# Shaping a minibinder for Immunity protein 8

The starting design is a 76-residue minibinder that rests its strands, a loop and its second helix against Immunity protein 8 from Paenibacillaceae. Nothing here is measured: every structure and every effect on binding is a model's prediction.

Target sequence: MEQVGLTYRLETDGAVYKNESVEASVITDIIYGFDSNWEDFIVLEPSLPLEDSIYLQAATEGEGLGGIIVEIRFVYADESFKHYDYKTTDKGEVIRMFLEYWGAQKLPDLSQWNDVTSTFS

Starting binder sequence: SREEELELIVKEAEELVEALEASGRYEVEFKRKGDSGRLKIRDKKTGQVAKYPKITLRDVLAILRKFYEELIREAQ

Structure prediction before any mutation:
């Protein structure tokens, strides 16, 4: 259940889902369907920043080993930003992150993530 | 103006895409989405892929510049 006033937009390769079309099964099916194809991705955007995060996104890596990179971006009042990533082969944990972000308005635990902000400067 | 600045960023980004593809080493997909963009860069020699489903246009430019600088450095 989303918070009052917070809506989501979800994008994947070839499709955009407006808030009313975003469902747990849609998120689960997209991520579960990730394979070694380098075309697969998902972007989940809240209508307002969620604890300063403006989206959670994931994409398959092109190595053919089932790798997934998950990314989160924070933008602050002074317009500075932070960008974190996390690499895994476990679709289950990626699905849980997205379902919690969408359904519970809860950020992933970033303790094992990498600050990759410098990549963008 | 801000819009003029973004157009210059996009123009440079498109020039860098062209240069990276012309090298024969990279396949680059850049699509502008308003003030943001989608970027995918595939290294044809290694098969490695950098994917950025949604980043700012300034991020696009920063990443493309880093790939271009690497390309030039390796040509030494």
């Amino acid at each position: 259940m989303e918070q009052v006033g917070l809506t989501y937009r979800l994008e994947t390769d070839g499709a955009v889902y407006k808030n009313e079309s975003v469902e747990a099964s849609v998120i689960t099916d997209i991520i579960y369907g990730f394979d070694s194809n380098w075309e697969d991705f998902i972007v989940l955007e809240p209508s307002l920043p969620l604890e300063d995060s403006i989206y959670l996104q994931a994409a398959t890596e092109g190595e053919g080993l089932g790798g997934i990179i998950v990314e989160i971006r924070f933008v602050y009042a002074d317009e500075s930003f932070k960008h974190y990533d996390y690499k895994t082969t476990d679709k289950g944990e990626v699905i849980r992150m997205f379902l919690e972000y969408w359904g519970a308005q809860k950020l992933p635990d970033l303790s094992q993530w990498n600050d990759v902000t410098s990549t963008f400067s | 103006s801000r819009e003029e600045e973004l157009e210059l960023i996009v123009k440079e980004a498109e020039e860098l895409v062209e240069a990276l593809e012309a090298s024969g080493r990279y396949e680059v997909e850049f699509k502008r989405k308003g003030d943001s963009g989608r970027l995918k860069i595939r290294d044809k020699k290694t098969g490695q892929v950098a994917k950025y489903p949604k980043i700012t246009l300034r991020d696009v430019l920063a990443i493309l510049r880093k790939f271009y600088e690497e390309l030039i450095r390796e040509a030494q």

The binder's strands lie against target Trp38 and Phe41, its loop hydrogen-bonds to target Tyr55 and Gln57, and its second helix gathers around target Phe120. All changes are to the binder, and each design is built from and compared with the current lead, the best design so far.

## The strands and the loop

What happens when Lys33, which forms a salt bridge from the first strand to target Glu11, changes to Leu, and Glu70, away from the target, changes to Gln?

Predicted affinity rises, and this design becomes the current lead. Neither new residue holds a contact with the target. The salt bridge appears dispensable, but the contacts do not explain the gain.

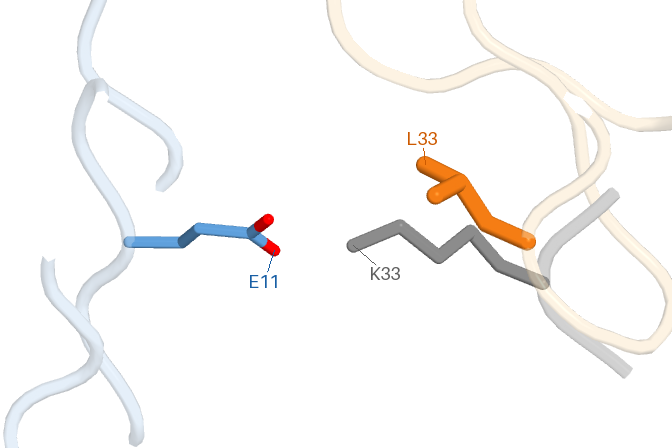
Lys33 to Leu near target Glu11, with the old side chain gray, the new one orange and target residues blue. Only one of the repeated predictions is pictured each time, with dashes for its possible hydrogen bonds; only those that persist from model to model count as bonds in the text.

How does a design fare with Gln48 to Met, Lys54 to Ile, Ile63 to Ser and Lys66 to Phe? Gln48 has no regular partner, while Lys54 in the loop pairs with target Glu45. On the second helix, Ile63 touches target Phe120 and Lys66 hydrogen-bonds to the nearby target backbone.

It is inferior by the score and is set aside. The binder sits differently, with Ile54 against target Ala59 and Ile69 and the other new residues out of contact. Losing loop and helix attachments together may be what lets it shift.

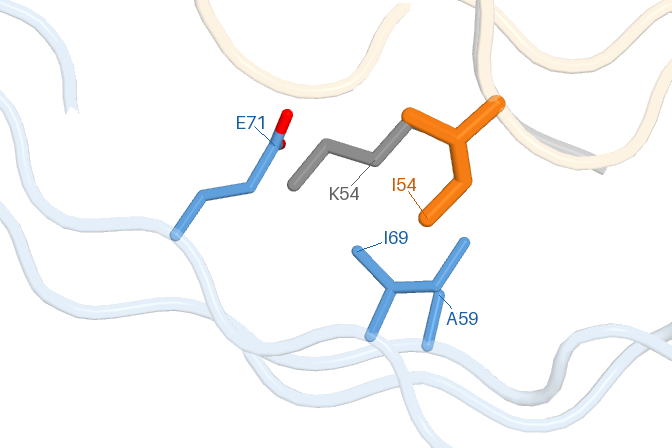
Lys54 to Ile by target Ala59, Ile69 and Glu71, with the old binder laid onto the new pose.

What about Leu33 to Ser, Gln48 to Ser, Arg58 to Lys and Asp59 to Glu? Only Asp59, on the second helix, engages the target, pairing with its Arg73 and touching its Phe120.

Predicted affinity falls, so the current lead stays. Glu59 keeps both contacts, but binder Lys54 loses its backbone hydrogen bond to target Gln57, and binder Ala62 leaves target Phe120. The longer acid may nudge the binder out of register, though the other changes could also contribute.

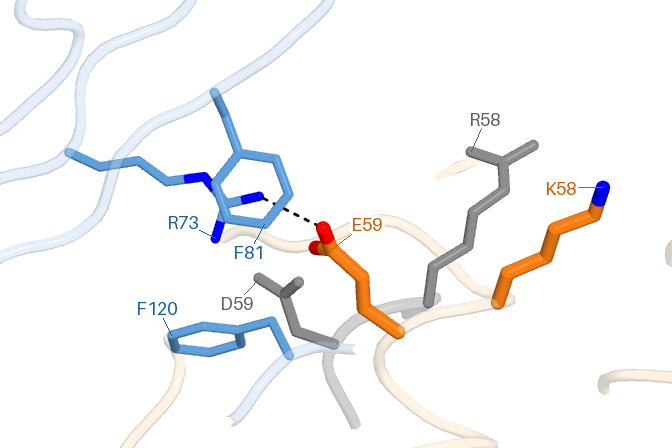
Asp59 to Glu and Arg58 to Lys, with target Arg73, Phe81 and Phe120.

## The third strand and its neighbours

What follows from Lys51 to Leu, Tyr52 to Phe and Asp59 to Trp? On the third strand, Lys51 lies against target Trp38 and Ala59 and hydrogen-bonds to target Asn37 and Thr60. Tyr52 and Asp59 touch target Phe120, and Asp59 also pairs with target Arg73.

Predicted affinity falls sharply, and the changes are dropped. The model cannot place this binder reliably, so no new contacts can be read. Leucine cannot replace lysine's hydrogen bonds, nor tryptophan the salt bridge, and either loss could matter.

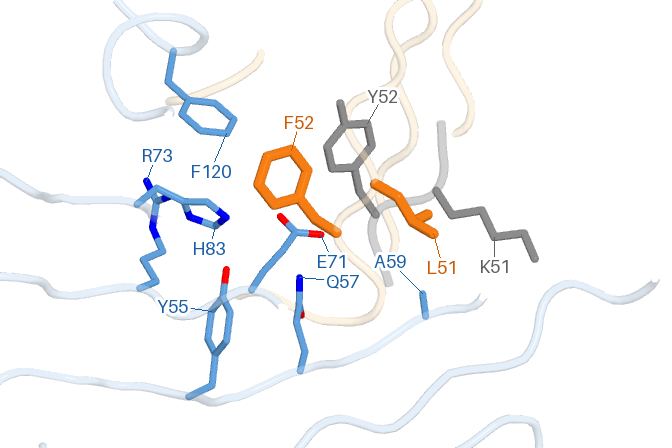
Lys51 to Leu and Tyr52 to Phe, with target residues including Gln57, Ala59 and Phe120.

Suppose the changes are Gly47 to Lys, Lys51 to Arg, Tyr52 to Phe and Gln70 to Glu? Gly47 grazes target Glu63, Lys51 and Tyr52 sit as just described, and Gln70 is clear of the target.

This design is inferior by the score and is not kept. Arg51 turns to target Glu61 and Glu63, while Phe52 touches target Thr119 and Phe120. New salt bridges form elsewhere, but some strand and loop packing is lost. Positive charge alone seems insufficient at position 51, where lysine may fit a site that the broader arginine cannot.

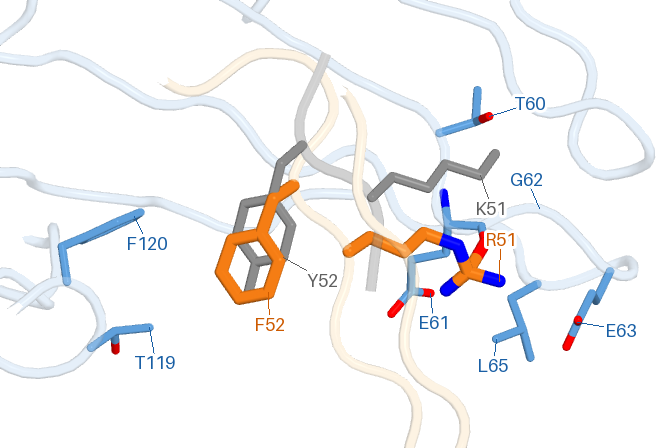
Lys51 to Arg and Tyr52 to Phe, with target Thr60, Glu61, Glu63, Thr119 and Phe120.

Where do Glu21 to Val, Lys40 to Met and Val49 to Ser take the design? Glu21 is outside the interface on the first helix, Lys40 on the second strand leans on target Trp38, and Val49 on the third meets target Gly62.

The result is superior by the score and becomes the current lead. Met40 reaches both target Trp38 and Phe41, while Ser49 only brushes the surface. A flexible, nonpolar side chain plausibly suits those two aromatic rings, although its effect is not isolated.

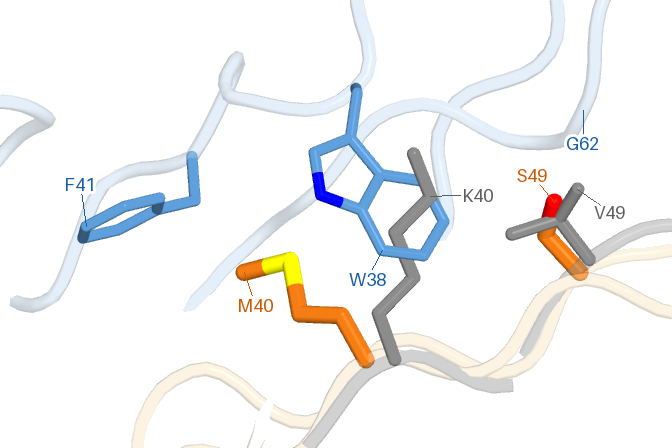
Lys40 to Met and Val49 to Ser beside target Trp38, Phe41 and Gly62.

## Around target Trp38 and Phe120

What comes of Glu29 to Leu, Tyr52 to Trp and Ala62 to Val? Glu29 on the first strand touches and hydrogen-bonds to target Trp38, and the other two border target Phe120.

Predicted affinity rises, and all three changes pass into the current lead. Leu29 still rests on target Trp38, Trp52 stays on target Phe120, and Val62 extends its contact to target Ser121. Binder Ser49 also gains a hydrogen bond to the backbone of target Gly62. Fuller nonpolar cover of the rings is a likely shared reason.

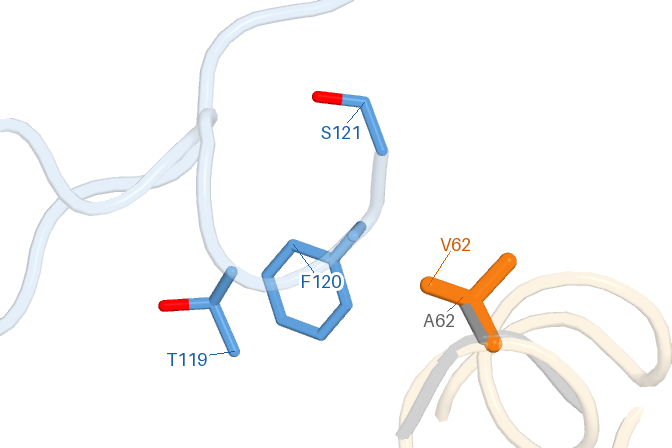
Ala62 to Val beside target Thr119, Phe120 and Ser121.

What is the effect of Met40 to Ala with Ser49 to Leu? Met40 spans target Trp38 and Phe41, while Ser49 touches target Trp38 and bonds to target Gly62.

Predicted affinity is about level, and the current lead is retained. Ala40 keeps only target Trp38, and Leu49 lies against target Trp38 and Gly62. Added bulk at one position may offset its loss at the other, or both effects may be small.

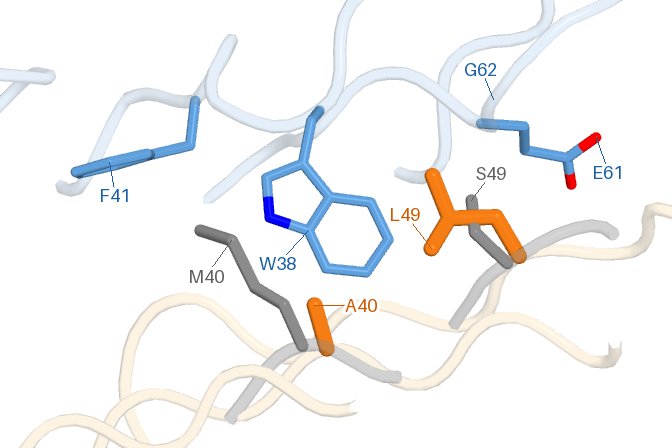
Ser49 to Leu and Met40 to Ala, with target Trp38, Phe41, Glu61 and Gly62.

And if Met40 to Ala comes with Glu14 to Arg, Lys31 to Glu and Val62 to Ala? Met40 again starts on its two rings, Val62 touches target Phe120 and Ser121, and Glu14 and Lys31 have no lasting target partner.

Here predicted affinity falls, and the design is discarded. Ala40 loses target Phe41, Ala62 loses target Ser121, and the reversed charges find no partner. Thinner packing at both aromatic patches could explain the decline.

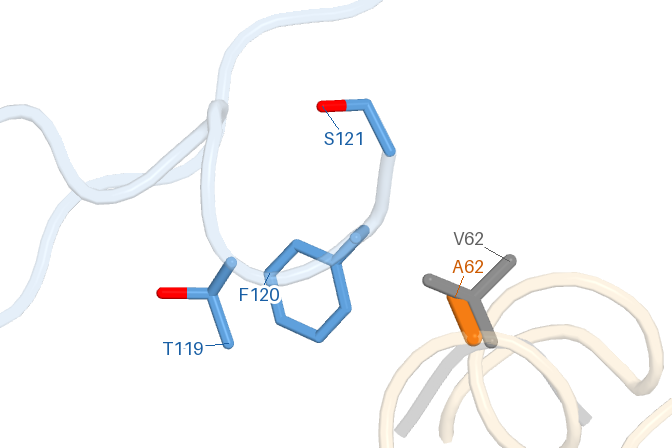
Val62 to Ala beside target Thr119, Phe120 and Ser121.

How do Ala22 to Ser, Leu29 to Lys and Gln48 to Lys compare? Of the old residues, only Leu29 meets the target, at its Trp38.

The design is roughly equal by the score and is not adopted. Lys29 stays against target Trp38 and adds a salt bridge to target Glu39, while Lys48 reaches target Glu63. Such polar contacts may bring little because water competes for them.

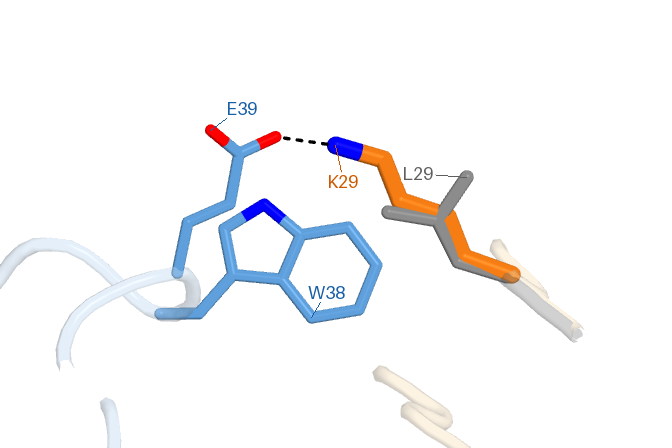
Leu29 to Lys with target Trp38 and Glu39.

What of Glu27 to Arg, Ile55 to Val, Val62 to Phe and Ile63 to Tyr? Glu27 on the first strand skims target Trp38, while Ile55 in the loop and the two helix residues surround target Phe120.

This design is far inferior by the score and goes no further. Arg27 pairs with target Glu39 and Tyr63 hydrogen-bonds to target Thr119, but Phe62 leaves target Phe120 and Val55 scarcely reaches it. Binder Ser49 and Lys66 also lose hydrogen bonds to the target backbone. The large new rings probably crowd a patch that smaller side chains fit closely.

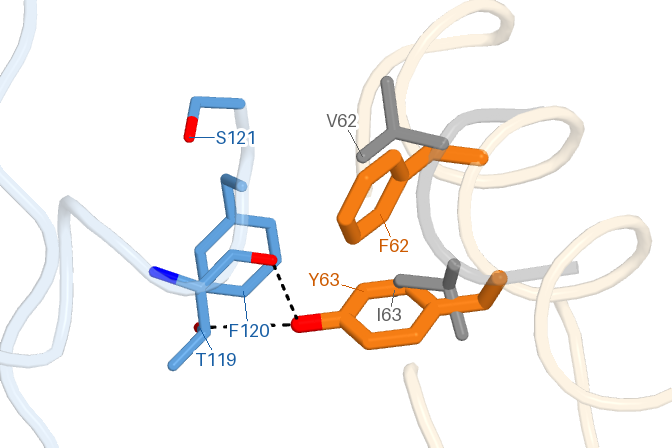
Val62 to Phe and Ile63 to Tyr, with target Thr119, Phe120 and Ser121.

## Along the third strand into the loop

What results from Ser49 to His and Lys54 to Leu? Ser49 contacts target Trp38 and Gly62. Lys54 sits near the like-charged target Arg9, pairs with target Glu45, and bonds through its backbone to target Tyr55 and Gln57.

Predicted affinity falls steeply, leaving the current lead in place. His49 holds no contact. Leu54 lies against target Phe41, Val43 and Gln57, but the salt bridge and the bond to target Tyr55 are gone. Lysine's polar links seem to outweigh any repulsion, though position 49 may share the blame.

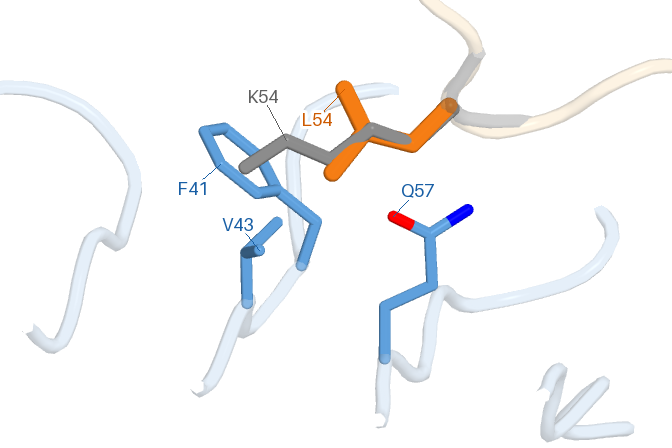
Lys54 to Leu by target Phe41, Val43 and Gln57, with the old binder overlaid on the new pose.

How does the binder respond to Ser49 to Leu, Lys51 to Ser and Pro53 to Ile? Ser49 bonds to target Gly62, and Lys51 to the backbone of target Asn37, Trp38 and Thr60. Pro53 in the loop rests on target Phe41, Gln57 and Ala59.

Its predicted affinity falls, and the current lead stands. Leu49 meets target Trp38 and Glu61, and Ile53 spreads onto target Ala58 and Glu71, but Ser51 hardly reaches the target. Contacts elsewhere rearrange too. The added packing apparently cannot make up for lysine's hydrogen bonds.

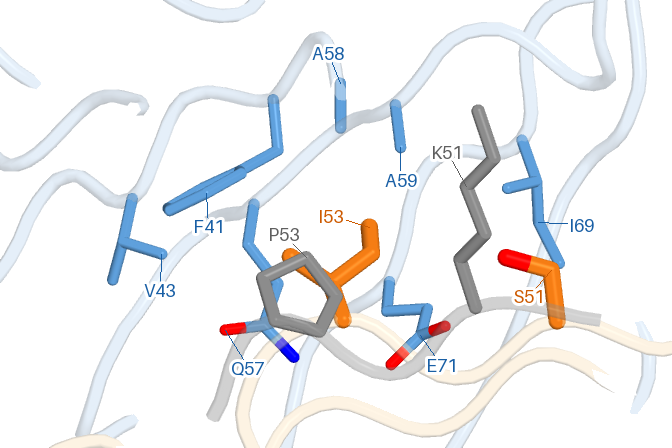
Pro53 to Ile and Lys51 to Ser, with target residues including Phe41, Gln57, Ala59 and Glu71.

What if Ser49 to Leu is joined by Ser36 to Asp, Gln48 to Lys and Ala50 to Lys? Among these strand residues, only Ser49 contacts the target, at its Trp38 and Gly62.

The combination is superior by the score and takes over as the current lead. Leu49 lies against both residues without the hydrogen bond, and the other three form no stable target contact. Leu49 also appears in level and inferior designs, so the contacts leave this gain unexplained.

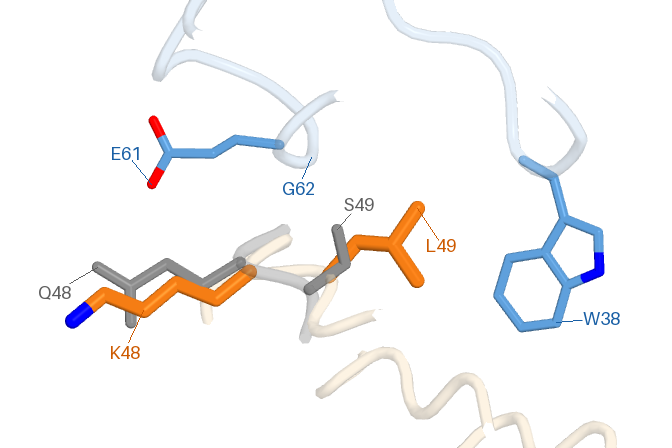
Ser49 to Leu and Gln48 to Lys near target Trp38, Glu61 and Gly62.

## Charged contacts across the interface

What do Lys54 to Asp and Asp59 to Phe bring? The old residues form salt bridges with target Glu45 and Arg73, respectively.

Predicted affinity falls a long way, and neither change is kept. The binder adopts another pose in which neither new residue holds the target. Removing both charge pairs, and putting an acid where it would face target Glu45, probably disfavors the original seating.

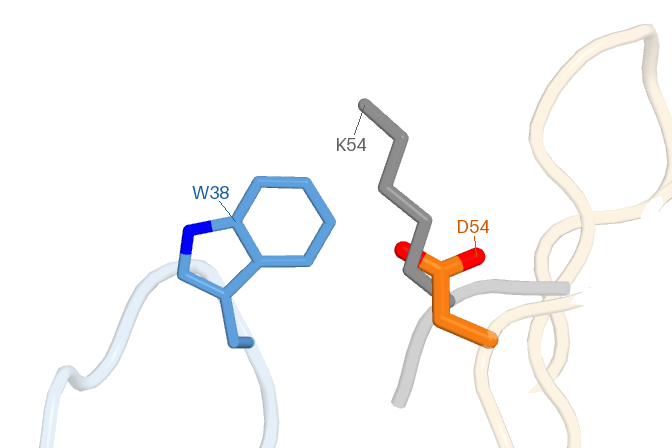
Lys54 to Asp with target Trp38, the old binder laid onto the new pose.

How do Leu29 to Glu and Arg42 to Gln turn out? Both old residues lie against target Trp38, and Arg42 on the second strand also pairs with target Glu63.

Predicted affinity is essentially unchanged, and the current lead stays. Both new residues still touch target Trp38, and Glu29 adds a hydrogen bond to it. The lost salt bridge may be minor, or the new bond may compensate.

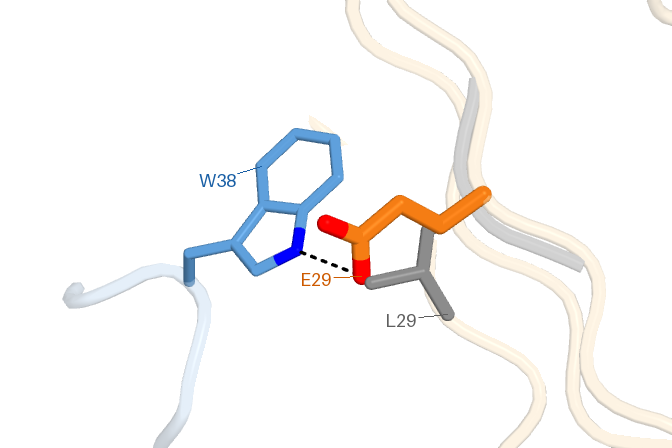
Leu29 to Glu beside target Trp38.

## The whole interface

The best design overall is the one that introduces Asp36, Lys48, Leu49 and Lys50, while inheriting Val21, Leu29, Leu33, Met40, Trp52, Val62 and Gln70. It is far superior to the start by the score, and its interface is modelled with confidence.

Its sequence: SREEELELIVKEAEELVEALVASGRYEVLFKRLGDDGRLMIRDKKTGKLKKWPKITLRDVLVILRKFYEQLIREAQ

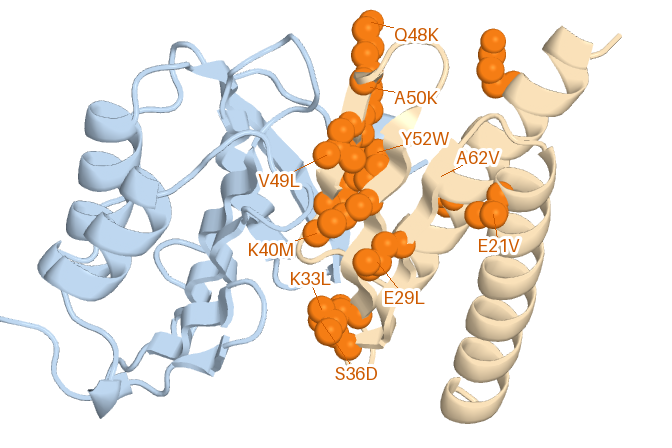
The whole final complex, with the target pale blue, the binder pale orange and side chains that differ from the start as orange spheres.

The predictions favor keeping the binder's polar anchors: Lys51 against the target backbone around Trp38 and Thr60, Lys54 paired with target Glu45, Asp59 paired with target Arg73, and Lys66 bonded to the end of the target chain. Every design that replaces one is inferior by the score, though always alongside other changes.

They also favor close nonpolar cover of the target's aromatic rings. Binder Met40 and Leu49 lie against target Trp38, with Met40 and Pro53 on target Phe41. Binder Trp52 and the medium-sized, branched Ile55, Val62 and Ile63 surround target Phe120. Binder position 29 appears tolerant, reaching target Trp38 as Leu, Lys or Glu.

The predictions argue against trading the anchors for hydrophobic residues, shrinking positions 40 and 62 together, or placing large rings at both 62 and 63. Extra salt bridges at the edge bring no evident gain in predicted affinity.